# Designing a nanobody against an L7Ae family ribosomal protein

The target is an L7Ae/L30e/S12e/Gadd45 family ribosomal protein from Lactobacillaceae.

Target sequence: MNKQKIINFLGIATKASKIITGTELVGNAVAGGKAKLVLVSLDISERSLKDIVNKTDYYQVPMYQVLTDEEIMLATGKNRKLIAITDVGIAKKFKELIN

Starting nanobody, numbered sequentially along the chain: QVQLVESGGGLVQAGGSLRLSCAVSGRTFSVLIVGWFRQAPGKEREFVAGIIWVTGKTYVADSAKGRFTISRDNAKNSVYLQMDSLKPEDTALYYCAAMLLLDPGARYNPEEYDYWGQGTQVTVSS

Predicted complex (target, then binder):
Amino acid sequence: MNKQKIINFLGIATKASKIITGTELVGNAVAGGKAKLVLVSLDISERSLKDIVNKTDYYQVPMYQVLTDEEIMLATGKNRKLIAITDVGIAKKFKELIN
Amino acid sequence: QVQLVESGGGLVQAGGSLRLSCAVSGRTFSVLIVGWFRQAPGKEREFVAGIIWVTGKTYVADSAKGRFTISRDNAKNSVYLQMDSLKPEDTALYYCAAMLLLDPGARYNPEEYDYWGQGTQVTVSS
């Protein structure tokens, strides 16, 4: 796993408008089928982690916990705990970069 | 980083019981799935049981259903595999593994697990 490649690619996905951020918006994207993959901050609280894991498990959406708050800020320009990737191709590439 | 240490293996007679332990250290609140796999000589690693760390939801391989139970102890940062009604066919090196990925299609596949323990031997005699 190369974190710099993941950060750079998240920046690309952000510029392409292929992400949704924010707890409620990501939760809605998971439930509504728009979220193809969810990135969760390493710095998320246990309570928030339980909430999103319940949703991603129920709706069978892949979820990764690989970036810190700081790394997400570097990539997206936003202080966010949850990022939904809405494009299938971009989500597939994230899975390859993480594995 | 996540580190996993198995213990509790040994020799037991058929029909007996063993409890395996997996001590999880590092970023334990960020570990998403902990699974048990086993590998008999000359065979590939196969899934036995798994637990989603933060929710406690479990899933067990068909070969182990009704005989094996997976659980966790948050206070001790440990995952347990209770093995009852053991058969000689259960003889294997048992591994604890963890993945940071919650992908329903990936949870049974050893190639998707990022962290592995060293294994603990279980031998079931006739």

All structures and binding outcomes described here were computed, and none was measured in an experiment.

## The CDR loops and the surface around target Met63

Step 1 introduced L100E/L102E into the starting design, the initial reference. In CDR3, Leu100 grazed target Met63, while Leu102 lay against target Val53 and Met63 and formed a backbone hydrogen bond with the latter. Predicted affinity fell sharply. No reliable binding mode emerged, probably because carboxylates are costly to bury against nonpolar side chains.

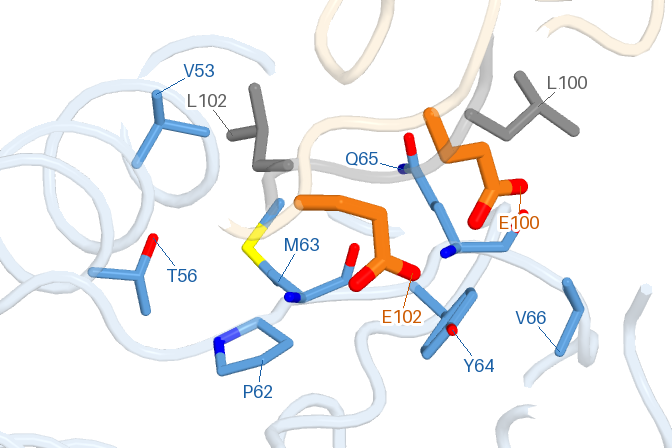
L100E/L102E laid onto the earlier pose near target Val53 and Met63, with old side chains gray, new ones orange and target residues blue. Dashes in these pictures mark polar contacts in a single prediction; the discussion ignores those that don't recur across predictions.

Step 2 tested V54K/P104F. Val54 of CDR2 rested on target Leu49, Lys50 and Val53, and Pro104 of CDR3 touched target Gln60. The modelled interaction got weaker, and the pose became uncertain. A lysine may have been repelled by target Lys50, or CDR3 may have needed the rigidity of proline.

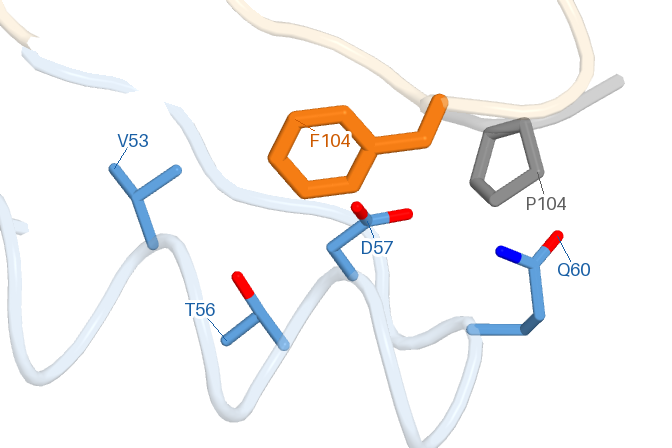
P104F beside target Thr56, Asp57 and Gln60.

Step 3 made F29E in CDR1, where Phe29 had no consistent contact with the target. Predicted affinity was essentially unchanged, and the reference was kept. Glu29 reached target Leu42, but binder Arg27 now sat near the similarly charged target Lys3, which perhaps offset any benefit.

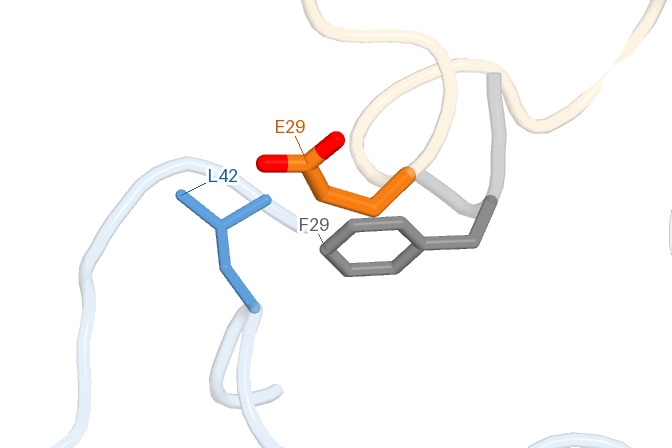
F29E near target Leu42, with the old binder laid onto the new pose.

Step 4 combined L101F/E112R in CDR3. Leu101 leaned on target Tyr64, and Glu112 brushed target Asn99. Predicted affinity rose, making this variant the reference. Phe101 stayed against Tyr64, while Arg112 only skimmed Tyr64 and Asn99. Elsewhere, binder Tyr59 gained a hydrogen bond to target Asp57, Pro104 reached target Pro62, and Leu102 left target Val53. Aromatic contact or the charge reversal could have helped, but their effects were not separated.

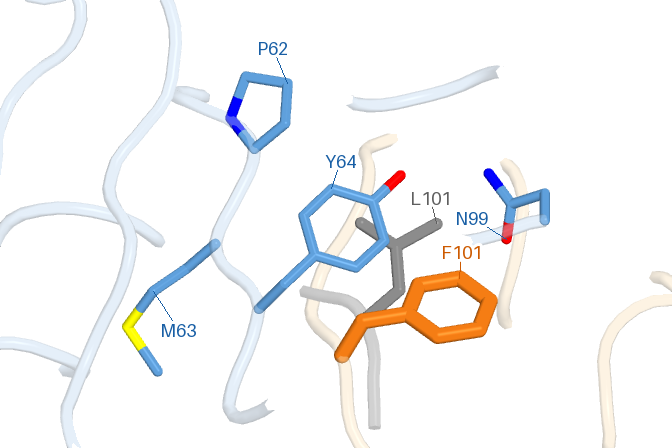
L101F beside target Met63, Tyr64 and Asn99.

## CDR3 and the region from target Thr56 to Tyr64

Step 5 made L102F. Binder Leu102 now lay against target Thr56 and Asp57, still with its backbone bond to Met63. The mutation was computed to be unfavorable. Phe102 preserved these contacts and added packing with Met63, and binder Phe101 reached target Val66 and Ile98. However, binder Asp103 and Arg107 lost their salt bridges to target Lys95 and Asp57, respectively. The ring apparently shifted the loop at the expense of its charge pairs.

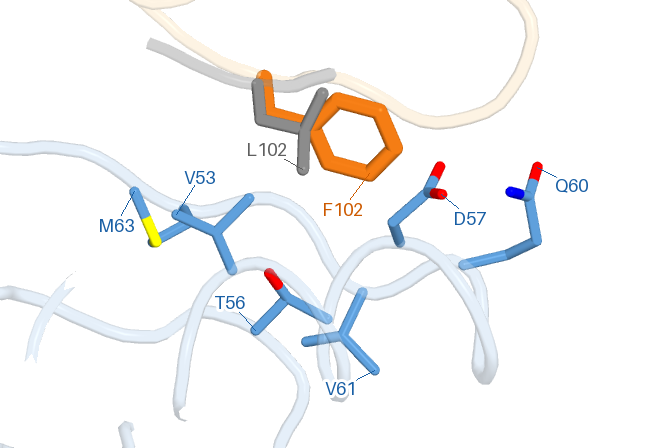
L102F among target Thr56, Asp57 and Met63.

In step 6, D103Q replaced a binder aspartate that touched target Pro62 and formed a salt bridge with Lys95. Predicted affinity was lower. Gln103 made only glancing contact with target Tyr64 and Asn99. New packing by binder Leu32 and Phe101 did not compensate, suggesting that the acidic group was useful in this arrangement of the loop.

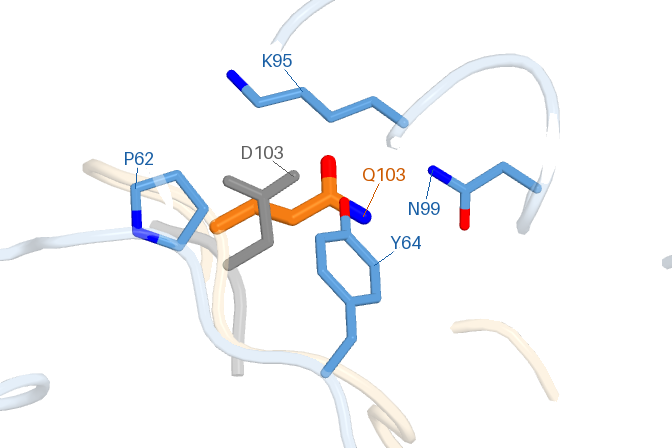
D103Q with target Pro62, Tyr64, Lys95 and Asn99.

Step 7 paired L102Y/R107P, changing the binder leucine beside target Thr56 and Asp57 and the arginine that bridged to Asp57. The modelled interaction weakened. Tyr102 retained the backbone bond and formed hydrogen bonds to target Asp57 and Gln60, but Pro107 had no lasting contact. The missing salt bridge, or the constraint proline places on a backbone, may have outweighed the new bonds.

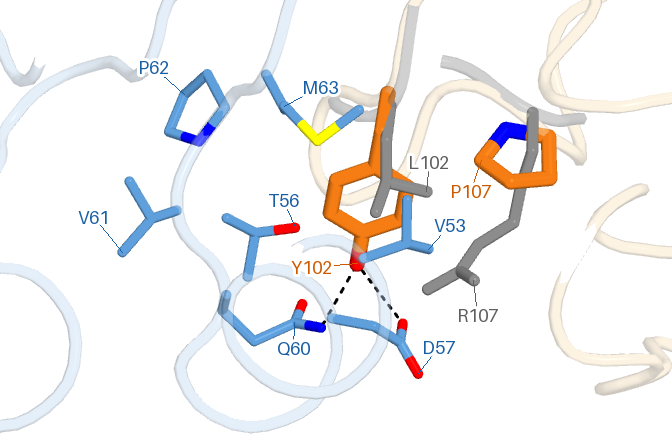
L102Y/R107P near target Asp57, Gln60 and Val61.

Step 8 tried Y59R/L102V, replacing the CDR2 tyrosine hydrogen-bonded to target Asp57 together with the CDR3 leucine next to that residue. Predicted affinity fell. Arg59 hardly reached Asp57 despite its complementary charge. Val102 kept the backbone bond but settled on target Val53 and Met63, and the salt bridge from binder Asp103 to target Lys95 disappeared. Both new side chains may have had the wrong shape to maintain the earlier contacts.

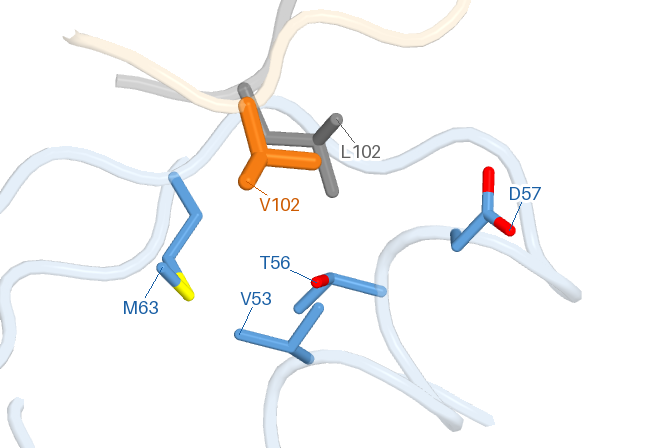
L102V with target Val53, Thr56, Asp57 and Met63.

Step 9 made V54A/F101L. Binder Val54 covered target Leu49, Lys50 and Val53, and Phe101 met target Tyr64. Predicted affinity was much lower, with no dependable pose. Leucine at position 101 had been compatible with binding in the starting model, so suspicion falls mainly on alanine, which would cover less of the target helix.

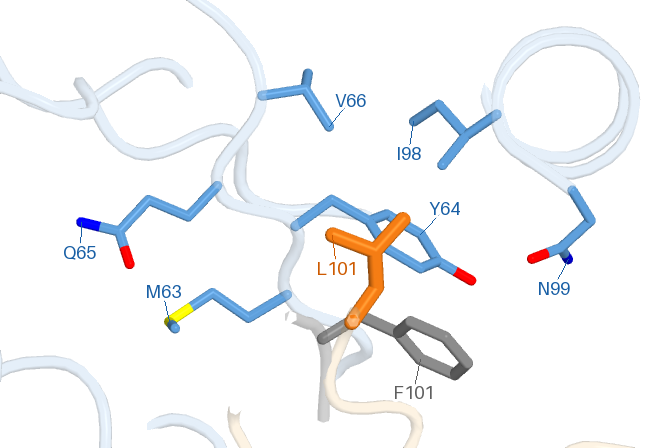
F101L near target Met63, Tyr64 and Val66.

Step 10 introduced L100F/L102N. Binder Leu100 lightly touched target Gln65, while Leu102 occupied its site by Thr56 and Asp57. The pair was computed to be unfavorable. Phe100 remained peripheral, and Asn102 kept the backbone bond but traded packing for a hydrogen bond to Asp57. Binder Asp103 and Arg112 also gained hydrogen bonds. Because polar groups give up bonds to water on binding, these gains may not have repaid the lost nonpolar contact.

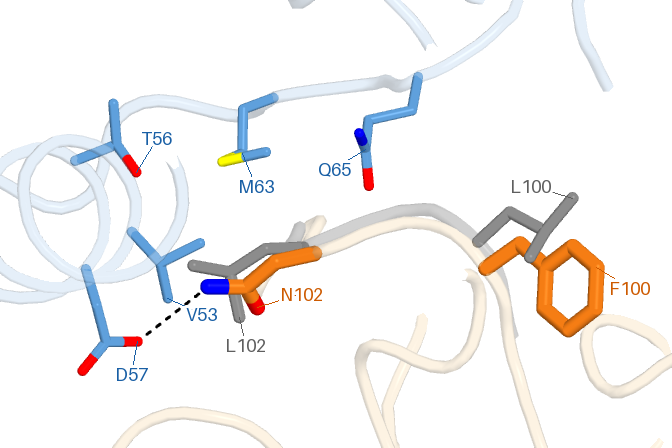
L100F/L102N with target Thr56, Asp57, Met63 and Gln65.

## The target helix bearing Val53 and Asp57

Step 11 made I52Y in CDR2, where Ile52 sat against target Asp57. The modelled interaction became far weaker, and the nanobody could not be placed with confidence. The likeliest explanation is that a long, rigid tyrosine did not fit the space occupied by isoleucine.

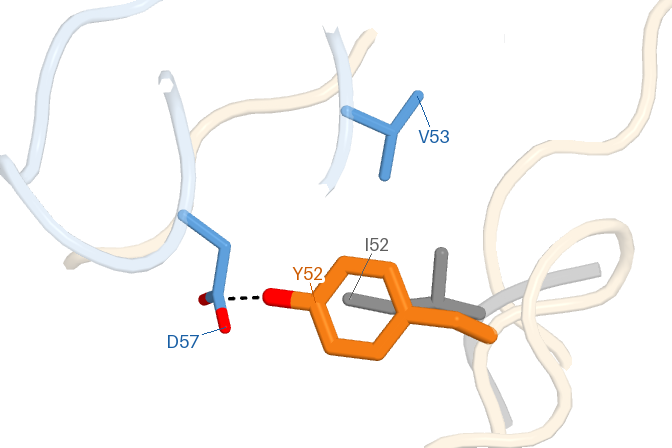
I52Y beside target Val53 and Asp57.

Step 12 changed adjacent CDR2 residues with V54T/T55R. Both touched target Val53, and Val54 also met Leu49 and Lys50. Predicted affinity dropped steeply, leaving no trustworthy pose. Threonine would put a hydroxyl on a largely nonpolar patch, and arginine would bring bulk and positive charge near Lys50. Either could have been responsible.

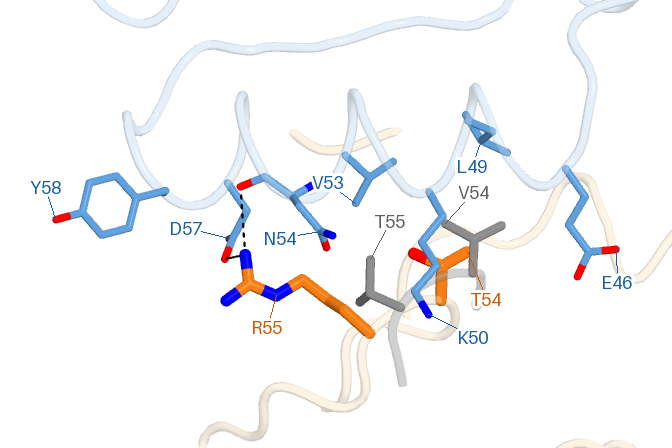
V54T/T55R along target Leu49, Lys50, Val53 and Asn54.

Step 13 tested L102Q/R107P, again altering the binder leucine and arginine that contacted target Asp57. The combination was computed to be strongly unfavorable, and no well-defined complex formed. Since step 7 shared Pro107 and fared less badly, glutamine suited position 102 less well than tyrosine, plausibly because it offered less nonpolar surface.

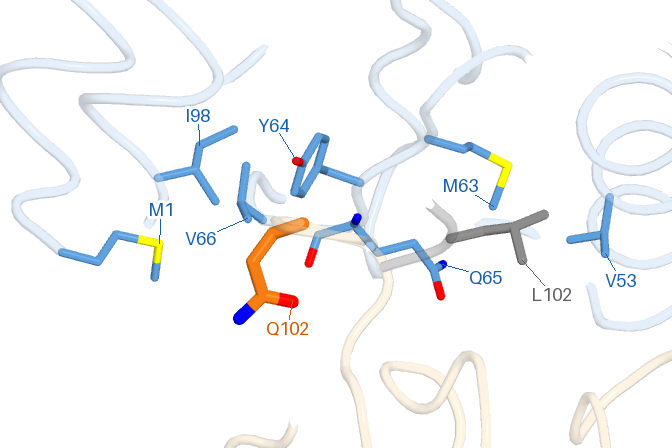
L102Q laid onto the earlier pose, with target Val53, Met63 and Tyr64.

## CDR1 and its neighbors at the interface

Step 14 introduced L32Y/F101N. Leu32 of CDR1 contacted target Leu49 and Met63, and Phe101 rested on target Tyr64. Predicted affinity was higher, and the variant became the reference. Tyr32 lay against target Asp57 and formed hydrogen bonds with it and Gln60, while Asn101 still touched Tyr64. Binder Phe29 and Thr55 reached target Leu42 and Asn54, respectively, although Leu102 lost its backbone bond and binder Lys57 its salt bridge to target Asp57. The tyrosine's bonds are a plausible source of the gain, but neither mutation was tested alone.

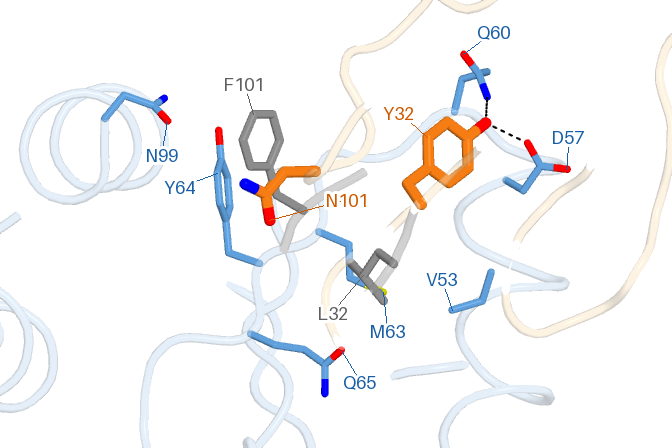
L32Y/F101N with target Asp57, Gln60, Met63 and Tyr64.

Step 15 made F29L, replacing the binder ring that now touched target Leu42. The modelled interaction got stronger, and this design was carried forward. Leu29 nestled against target Glu46 and Leu49. The salt bridge from binder Lys57 returned, as did the backbone bond from Leu102, which also packed against target Met63. The smaller nonpolar side chain probably fitted the helix while letting the other loops settle.

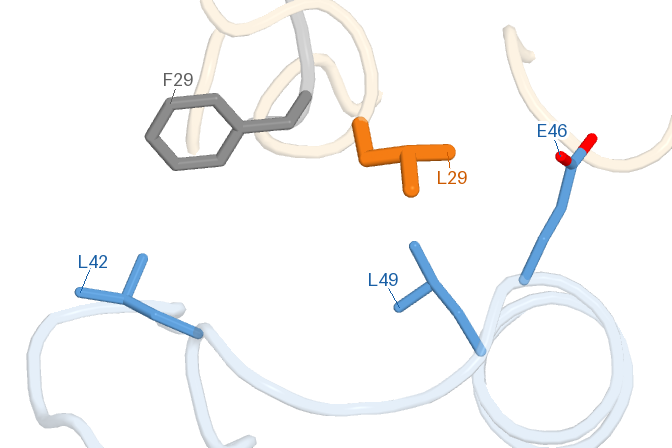
F29L with target Leu42, Glu46 and Leu49.

Step 16 combined L100Q/L102F. Binder Leu100 had no persistent target contact, whereas Leu102 touched target Thr56, Asp57, Gln60 and Met63. Predicted affinity fell a long way. Gln100 stayed off the target, and Phe102 exchanged Gln60 for Val53. Binder Tyr32 swung from Asp57 toward target Met63 and Gln65, and Leu29 lost its hold on the helix. Either mutation may have displaced CDR1 indirectly.

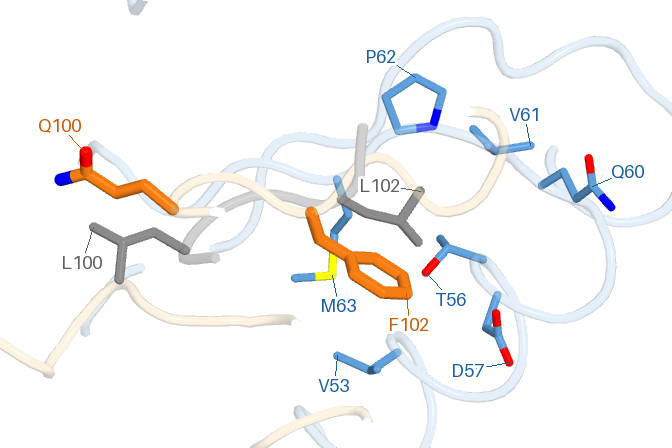
L100Q/L102F near target Val53, Asp57, Gln60 and Met63.

Step 17 tested K57R/L102F. Binder Lys57 formed a salt bridge with target Asp57, and Leu102 spanned target Thr56, Asp57, Gln60 and Met63. Predicted affinity stayed about level, so the reference stood. Arg57 preserved the bridge, and Phe102 moved toward target Val61 and Pro62 while keeping the backbone bond. Binder Asp103 engaged target Tyr64 and Lys95, but Tyr32, Thr55 and Gly105 lost contacts. Gains and losses seemed to balance, suggesting that the cost of Phe102 depended on its surroundings.

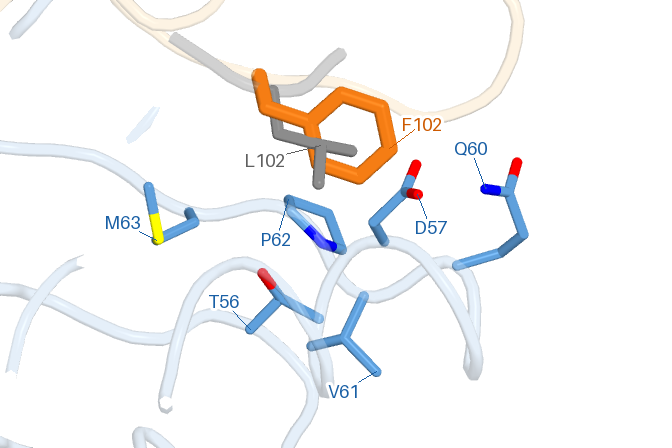
L102F beside target Gln60, Val61, Pro62 and Met63.

## What the target asks of a binder

The best design came from step 15 and carried F29L/L32Y/L101N/E112R. Its interface was modelled with confidence, and its predicted affinity was far higher than that of the starting nanobody.

Final sequence: QVQLVESGGGLVQAGGSLRLSCAVSGRTLSVYIVGWFRQAPGKEREFVAGIIWVTGKTYVADSAKGRFTISRDNAKNSVYLQMDSLKPEDTALYYCAAMLNLDPGARYNPERYDYWGQGTQVTVSS

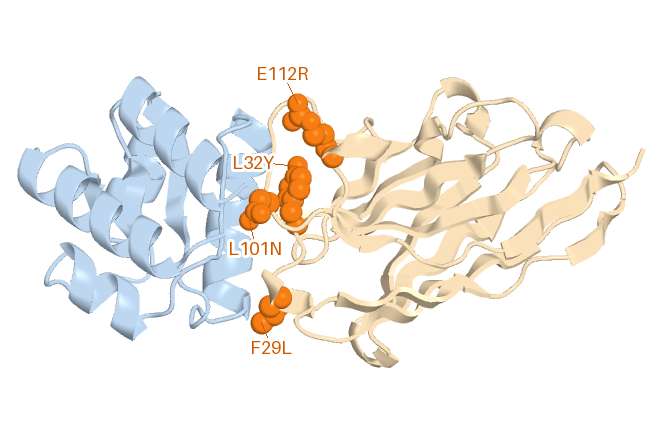
The final complex, with the target pale blue, the binder pale orange and side chains that differ from the start as orange spheres.

The predictions favored compact, largely nonpolar side chains along the target helix. Binder Leu29 met target Glu46 and Leu49, while Val54 and Thr55 covered the exposed face from Leu49 to Asn54. Target Asp57 was the polar center, best surrounded by hydrogen-bonding tyrosines at binder positions 32 and 59, positive charges at 57 and 107, and a snug isoleucine at 52.

In CDR3, the models preferred leucine at 102, with its backbone bonded to target Met63, and Pro104 and Gly105 alongside target Gln60. No replacement for Leu102 improved on the reference. Position 101, against target Tyr64, accepted leucine, phenylalanine or asparagine. Asp103 appeared useful earlier, though its salt bridge to target Lys95 was absent from the final model.

The predictions argued against a tyrosine at binder position 52 and, less directly because the mutations came in pairs, against shrinking Val54 or making positions 54 and 102 polar or charged. They favored judging each mutation across the whole interface, since new contacts often came at the cost of existing ones.